# Shaping an antibody Fv against a bacterial DUF86 protein

A loop tyrosine flanked by aspartates marks this site on a bacterial DUF86 domain-containing protein. All structures and outcomes described here are model predictions, and none is an experimental result.

Target: MDRDRAYIFDITEAARLALSYVDDLTLKDFLLDTRCQDAVIRRIEVNGEAARRVSSQTRELHPEIPWAAMIGMRNLMIHDYDDVDMDIVWDTVHRDLPELLALLDPLAPESKG

Starting design: VH: QVQLVQSGAEVKKPGSSVKVSCKASGGTSTVYTLSWVRQAPGQGLEWMGWIKTYSGETNYAQKFQGRVIITADESSNTAYMELNSLKSEDTAVYYCAKATLTFLPTEGGDDYVFDYIWGQGTMVTVSS VL: DIVLTQTPLSLPVSLGDQASISCRSSQSLVNSNGNNLLHWYLQKPGQSPKLLIYKASNRFSGVPDRFSGSGSGTDFTLKISRVEAEDLGVYFCSQNLKLYVLTFGAGTKLELK

Predicted starting complex, target first:
Amino acid sequence: MDRDRAYIFDITEAARLALSYVDDLTLKDFLLDTRCQDAVIRRIEVNGEAARRVSSQTRELHPEIPWAAMIGMRNLMIHDYDDVDMDIVWDTVHRDLPELLALLDPLAPESKG
Amino acid sequence: QVQLVQSGAEVKKPGSSVKVSCKASGGTSTVYTLSWVRQAPGQGLEWMGWIKTYSGETNYAQKFQGRVIITADESSNTAYMELNSLKSEDTAVYYCAKATLTFLPTEGGDDYVFDYIWGQGTMVTVSS
Amino acid sequence: DIVLTQTPLSLPVSLGDQASISCRSSQSLVNSNGNNLLHWYLQKPGQSPKLLIYKASNRFSGVPDRFSGSGSGTDFTLKISRVEAEDLGVYFCSQNLKLYVLTFGAGTKLELK
Repeated sequence: MDRDRAYIFDITEAARLALSYVDDLTLKDFLLDTRCQDAVIRRIEVNGEAARRVSSQTRELHPEIPWAAMIGMRNLMIHDYDDVDMDIVWDTVHRDLPELLALLDPLAPESKG
Repeated sequence: QVQLVQSGAEVKKPGSSVKVSCKASGGTSTVYTLSWVRQAPGQGLEWMGWIKTYSGETNYAQKFQGRVIITADESSNTAYMELNSLKSEDTAVYYCAKATLTFLPTEGGDDYVFDYIWGQGTMVTVSS
Repeated sequence: DIVLTQTPLSLPVSLGDQASISCRSSQSLVNSNGNNLLHWYLQKPGQSPKLLIYKASNRFSGVPDRFSGSGSGTDFTLKISRVEAEDLGVYFCSQNLKLYVLTFGAGTKLELK
């Protein structure tokens, strides 16, 4: 089994879960819901960790996928700033994750069938 | 892209107050944390405080504690900085600023940078 | 509070000279990820500050390679290998261990002799 395909599945699943957590929420709802915030942040961290583990060969074959953004967002969430605003998290979920999922759909293990 | 548009220049007398507005417009995101920075003529940049617009929570630099009041009106997407008991040394350009995040295609593939979107600045002159 | 001390405050040069500007922090600027959150800006008259160097040593997009940053912890240096006319202005070091608490040095005016 190709390890990169398993990591791509993990990227896809983390993104899908993060979107599901904010389904039907307004931004105001999200800002008041610290449990949801924590869950979304955890999915972003898992997404970026899986992206970090994808081989450079696979990343080079798919330059359209925003590998650097996923890894950088993970690093930001874990390490770099204590007071990162939830608007950055919200924008990632609502703008960036749907585009990511569309790019990943042809690569997902079950879609490759 | 978000743009920050500030109110116009003001001339004030010592002992009075000034209230500078900063309206966020454009882009898809609401500005949630906004910083205020001033610069006296020929001097450096001086951070005054920030506000979280959704809660009204503020954090003020110690130098300005007790003289500065930062507020926000979420419905108009506008923040305000009020400075009281003005003195001639408060003559400065006052800026609002918002952090912006850019991911850079660099060696290692995971670099990013915060920069700032600045309002155009508001000149406040305190003179008798 | 973190204090940034720049030296010199005025740096007269001839075009083509090498220039060096120092910034010392009262506290370490290393975050939990090992990054130095010290940045260099250039401000020209009537303009907002423009980012040159981020995280001590990384050139921002479009910044010429004659600019370089170095240092770690509390001591940082900006160098310009050959000063050009467009490099004149006031240079600030800045730190943002907390993203919205922007601390600046007093500035170094780079000016013609």

Numbering is sequential along each chain. Binder residues are labelled heavy or light, and unlabelled residues belong to the target. At the start, heavy F114, light L37 and light L99 surround that tyrosine, Y81, while heavy F103 lies against the neighbouring helix.

## Round 1: heavy K98I + D110W + Y112M

Heavy K98 forms a salt bridge with D87, heavy D110 touches I71, and heavy Y112 covers G72 and L76 while hydrogen-bonding to D80. Relative to the starting design, the mutations weaken the predicted association.

The variant cannot be placed reliably, so its contacts are unknown. Losing the salt bridge or the tyrosine may be responsible. The starting design stays.

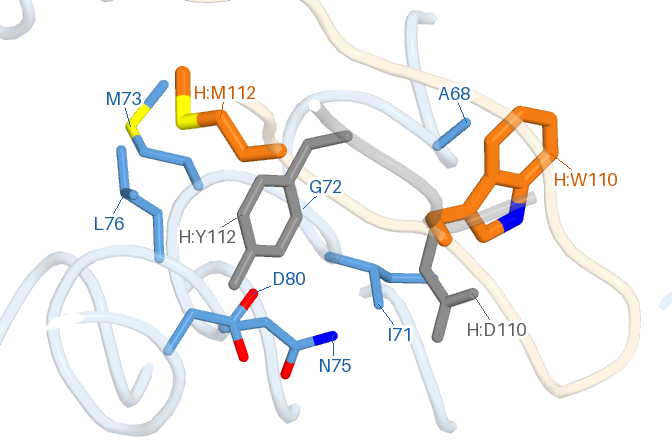
Heavy Y112M and D110W near target I71, L76 and D80, with old side chains gray, new ones orange and target residues blue. Each close-up shows one of several predicted models, with close polar atoms joined by dashes; the description keeps to bonds found in a majority of the models.

## Round 2: heavy T30D + P105N + D111G

None of the original residues contacts the target steadily. The mutations leave the Fv a stronger predicted binder, and all three are carried forward.

In CDR-H3, heavy N105 hydrogen-bonds to the backbone of I65, W67 and A68 and rests against P66. Heavy G111 skims A68, A69 and G72, heavy D30 grazes L27, and heavy F103 gains L76, T92 and D96. Replacing proline and adding glycine may let the loop settle against the helix, though no mutation is tested alone.

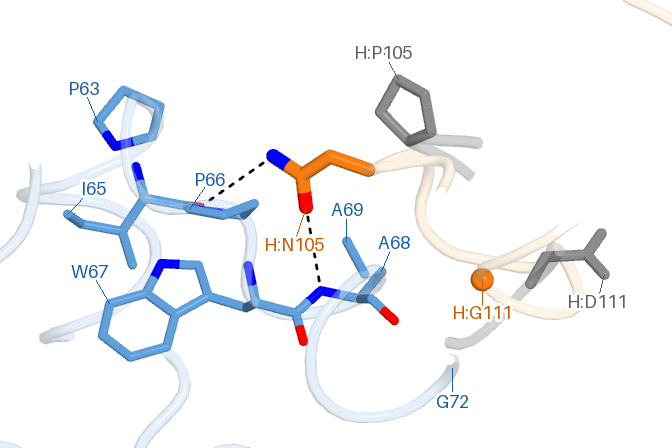
Heavy P105N and D111G beside target I65 to A69, with the old binder laid onto the new pose.

## Round 3: heavy Y112I + light K98H

Heavy Y112 spans G72, L76, D80 and Y81, and light K98 forms a salt bridge with D82. This variant reduces predicted binding relative to the best design so far and is dropped.

Heavy I112 contacts A69, G72, M73 and L76 but misses the D80 loop, and light H98 has no steady partner. Losing polar links to two aspartates is a plausible cost.

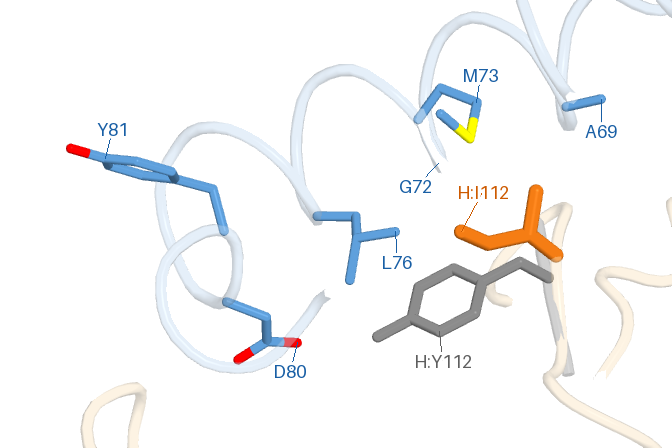
Heavy Y112I with target G72, L76, D80 and Y81.

## Round 4: heavy F103R + light L97W

Heavy F103 sits among A69, G72, M73, L76, T92 and D96, while light L97 brushes Y81. The mutations hardly alter the predicted association and are not kept.

The binder shifts, leaving heavy R103 against P66 and A69 and light W97 without steady contact. Heavy Y32 picks up L27 and W90, which may offset the lost phenyl ring.

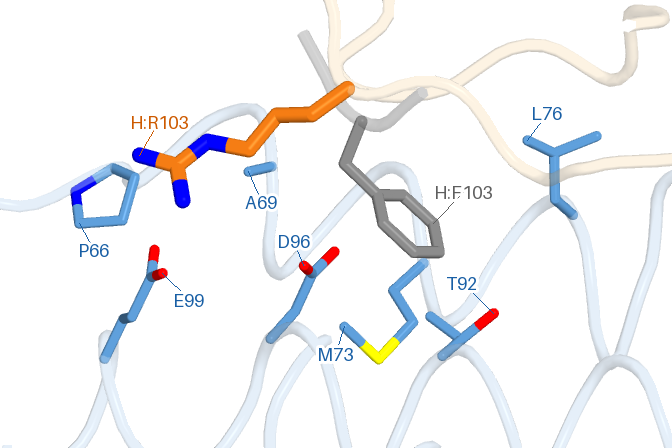
Heavy F103R with target P66, A69, M73, T92 and D96.

## Round 5: heavy K52Y + N105W

Heavy K52 forms a salt bridge with D85, and heavy N105 bonds to the backbone around P66. The pair leaves the Fv a far weaker predicted binder and is discarded.

No dependable pose emerges. Tyrosine cannot keep the salt bridge, and tryptophan may be too bulky beside the target backbone, so either could contribute.

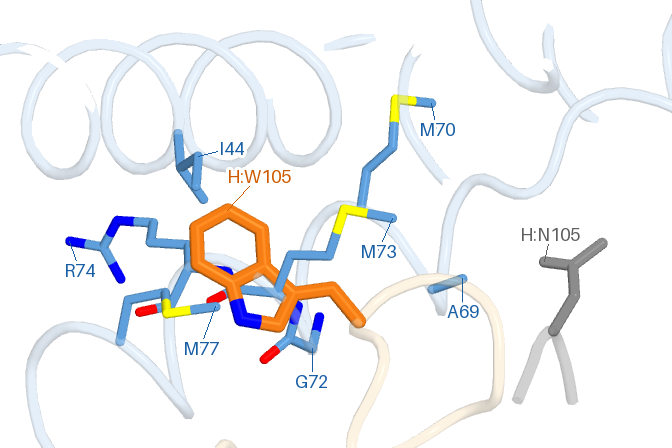
Heavy N105W near target A69, M70 and M73, with the variant laid onto the earlier design's pose.

## Round 6: heavy V31I + light L97M + light L99D

Heavy V31 grazes D87 and light L97 grazes Y81. Light L99 rests against Y81 and makes a backbone hydrogen bond to D83. The variant reduces modelled binding and is set aside.

None of the new residues holds a contact, and heavy T33 and heavy K52 lose D85. An added aspartate probably suits this acidic loop poorly.

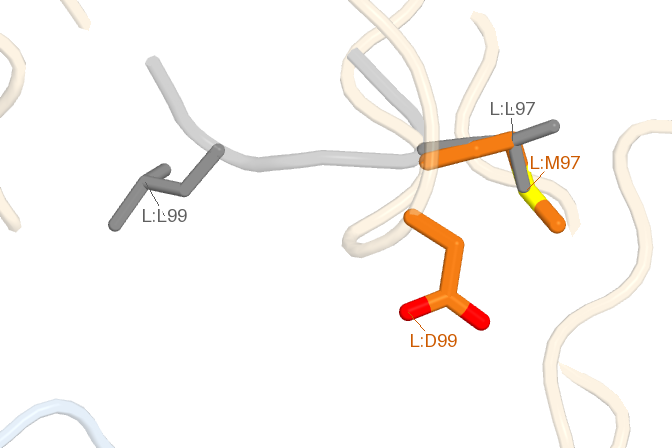
Light L99D and L97M, with the old binder laid onto the new pose and no target residue close enough to draw.

## Round 7: heavy Y32K + heavy Y112S + light L99Q

Heavy Y32 lightly touches D85 and D87, while heavy Y112 and light L99 both contact Y81. Relative to the best design so far, the mutations weaken the computed association and are dropped.

In a shifted pose, heavy K32 gains a salt bridge with D91, but heavy S112 loses steady contact and light Q99 only brushes D83, D85 and I88. The new charge pair apparently cannot replace the packing around Y81.

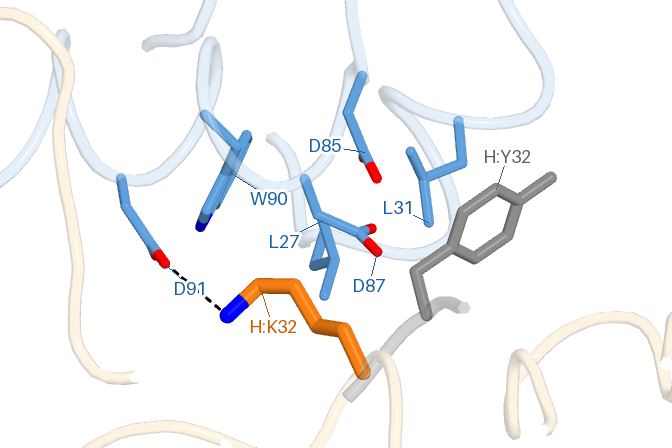
Heavy Y32K with target L27, D87 and D91.

## Round 8: heavy G111R + light K98S

Heavy G111 lies close to A68, A69 and G72, and light K98 pairs with D82. These mutations leave a much weaker predicted binder and are not kept.

The pose moves, heavy R111 bonds to the backbone of D83, and light S98 has no steady contact. Arginine may not fit against the helix, and the missing salt bridge may add to the cost.

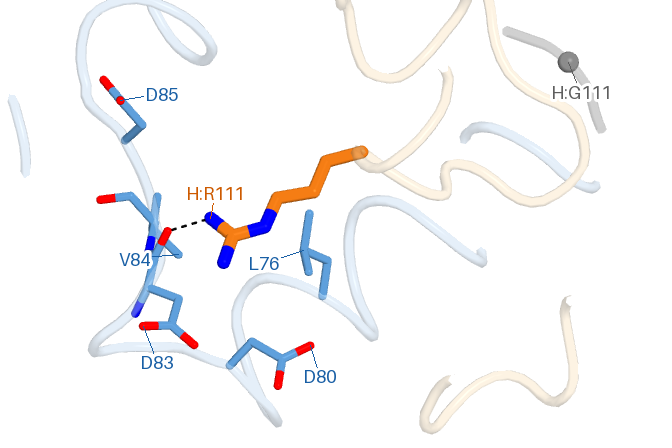
Heavy G111R near target D80, D83 and D85, with the old binder laid onto the new pose.

## Round 9: heavy S29N + T33R + Y112H

Heavy S29 grazes D91, heavy T33 hydrogen-bonds to D85, and heavy Y112 links the helix to D80 and Y81. The variant reduces predicted binding and is discarded.

The binder shifts and heavy R33 forms a salt bridge with D85, but heavy K52 loses its own. Heavy N29 is out of steady contact, and heavy H112 only brushes L76. Histidine seems unable to match tyrosine's reach.

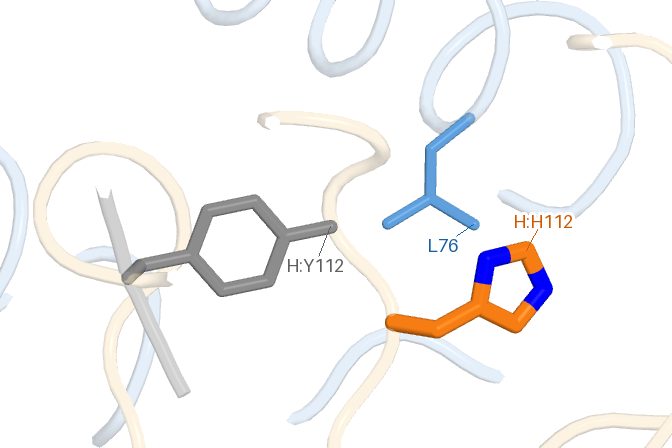
Heavy Y112H beside target L76, with the old binder laid onto the new pose.

## Round 10: heavy L101V + heavy L104K + light L37Y

Heavy L101 contacts L76, heavy L104 shares a backbone hydrogen bond with A69, and light L37 rests against Y81. The mutations leave the modelled association about the same and are not adopted.

Heavy V101 keeps L76 and adds I88 and a backbone hydrogen bond to R95. Heavy K104 only skims A68 and A69, and light Y37 grazes D80. Gains and losses may cancel.

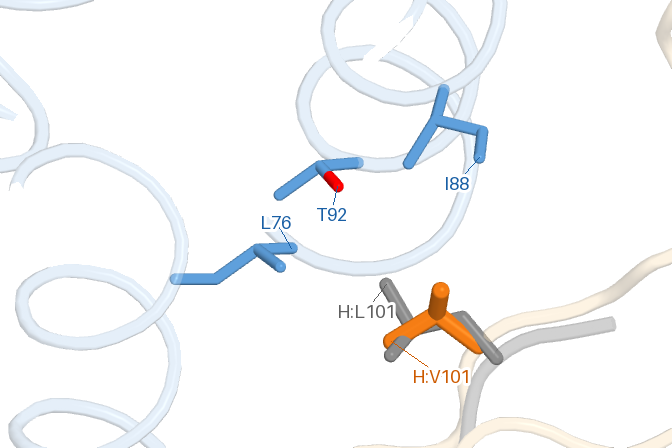
Heavy L101V with target L76, I88 and T92.

## Round 11: heavy A99L + D110N

Heavy A99 has no steady target contact, and heavy D110 just reaches G72. The pair leaves the Fv a stronger predicted binder, and both mutations are carried forward.

Heavy N110 hydrogen-bonds to N75 and D80, with a further backbone bond to N75. A neutral amide can donate a hydrogen bond to D80 where a carboxylate would be repelled, which may explain the gain. Heavy L99 stays off the target, but could help indirectly.

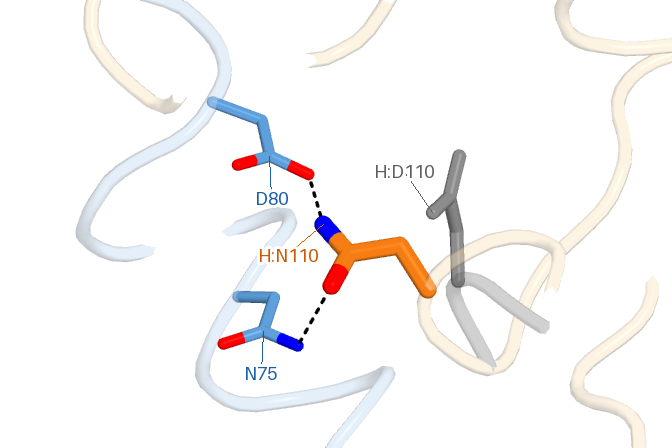
Heavy D110N with target N75 and D80.

## Round 12: heavy N105M + N110Q

Heavy N105 bonds to the backbone around P66, and heavy N110 to N75 and D80. Relative to the best design so far, this variant does essentially nothing to predicted binding, so both asparagines stay.

Heavy M105 still touches P66, and heavy Q110 keeps its packing and backbone bond with N75. The lost hydrogen bonds may be dispensable, or offset by new contacts with D87 and W90.

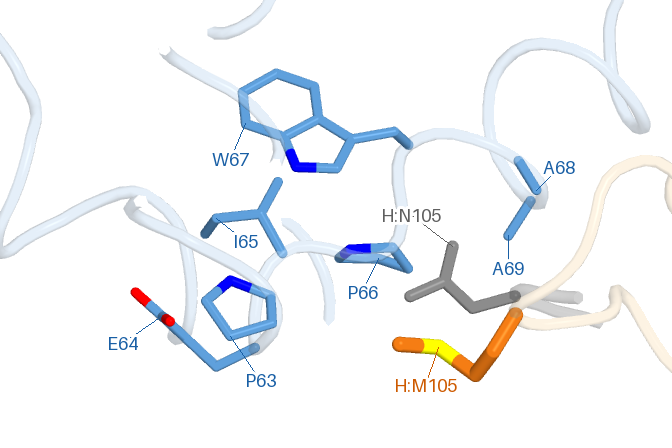
Heavy N105M beside target P63 to A69.

## Round 13: heavy F103Y + G111W

Heavy F103 lies between the helices bearing M73 and T92, and heavy G111 skims A68, A69 and G72. The mutations greatly weaken the predicted association and are dropped.

In the shifted pose, heavy Y103 contacts only A69 and heavy W111 only A68, while hydrogen bonds to A69 and I65 disappear. As in round 8, bulk replacing the glycine may displace the loop, though the added hydroxyl could also matter.

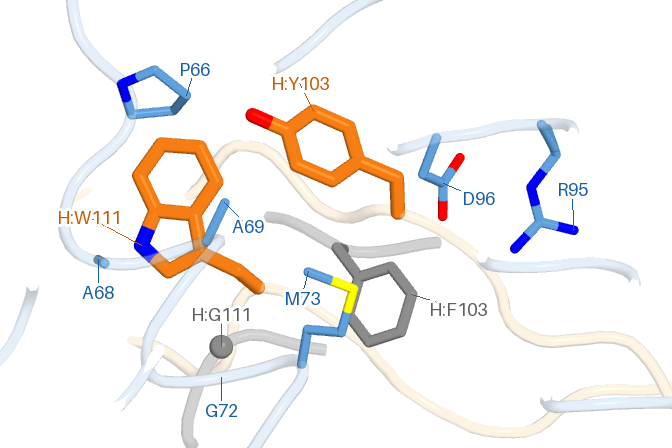
Heavy F103Y and G111W with target A68, A69, M73 and D96.

## Round 14: light N31D + N96R

Light N31 hydrogen-bonds to the backbone of D80, and light N96 brushes Y81. The pair leaves an about equally good predicted binder and is not kept.

Light D31 grazes H79, and light R96 has no steady partner. The heavy chain loses contacts with D80 and Y81, perhaps balanced by new bonds from heavy K52 and heavy Y54 to D87.

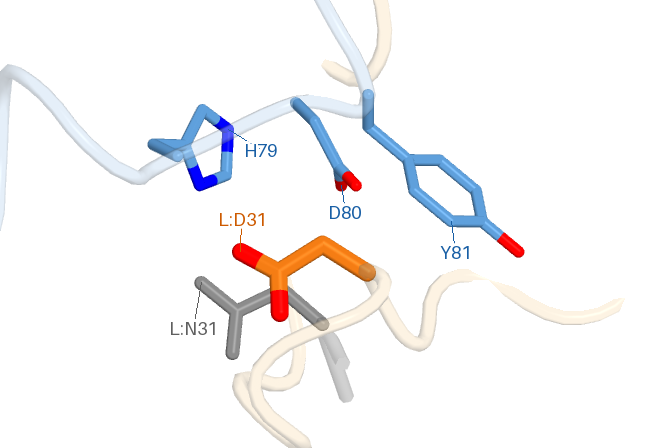
Light N31D with target H79, D80 and Y81.

## The final design

The best design overall comes from round 11 and carries heavy T30D + A99L + P105N + D110N + D111G. It is predicted to bind far better than the start, with moderate confidence in the interface.

Final design: VH: QVQLVQSGAEVKKPGSSVKVSCKASGGTSDVYTLSWVRQAPGQGLEWMGWIKTYSGETNYAQKFQGRVIITADESSNTAYMELNSLKSEDTAVYYCAKLTLTFLNTEGGNGYVFDYIWGQGTMVTVSS VL: DIVLTQTPLSLPVSLGDQASISCRSSQSLVNSNGNNLLHWYLQKPGQSPKLLIYKASNRFSGVPDRFSGSGSGTDFTLKISRVEAEDLGVYFCSQNLKLYVLTFGAGTKLELK

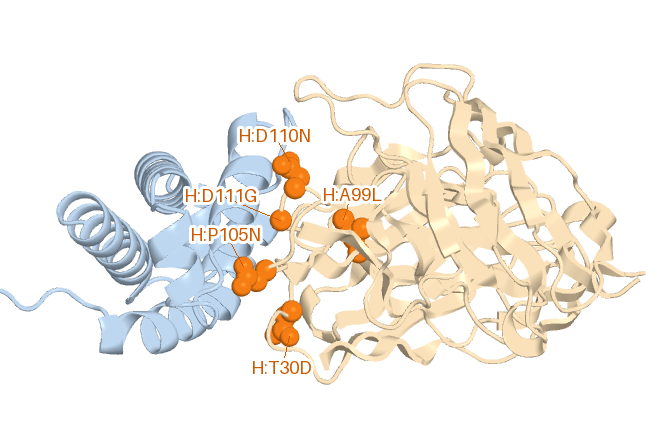
The whole final complex, with the target pale blue, the binder pale orange and side chains that differ from the start as orange spheres.

## What this target wants

The predictions favor a CDR-H3 that lies close along the helix from A68 to L76, although mutations always come in groups, so individual roles are inferred. Tyrosine suits heavy 112, reaching D80 and Y81, and glycine suits heavy 111. Every variant replacing either fares worse.

Neutral residues suit heavy 105 and 110: asparagines supply hydrogen bonds, though methionine and glutamine together do about as well. Phenylalanine at heavy 103 packs broadly, yet one arginine variant holds level.

Around the acidic loop, the predictions favor leucine at light 99 against Y81 and lysines at heavy 52 and light 98 facing D85 and D82. They argue against bulk at heavy 111, tryptophan at heavy 105, and negative charge at heavy 110 or light 99.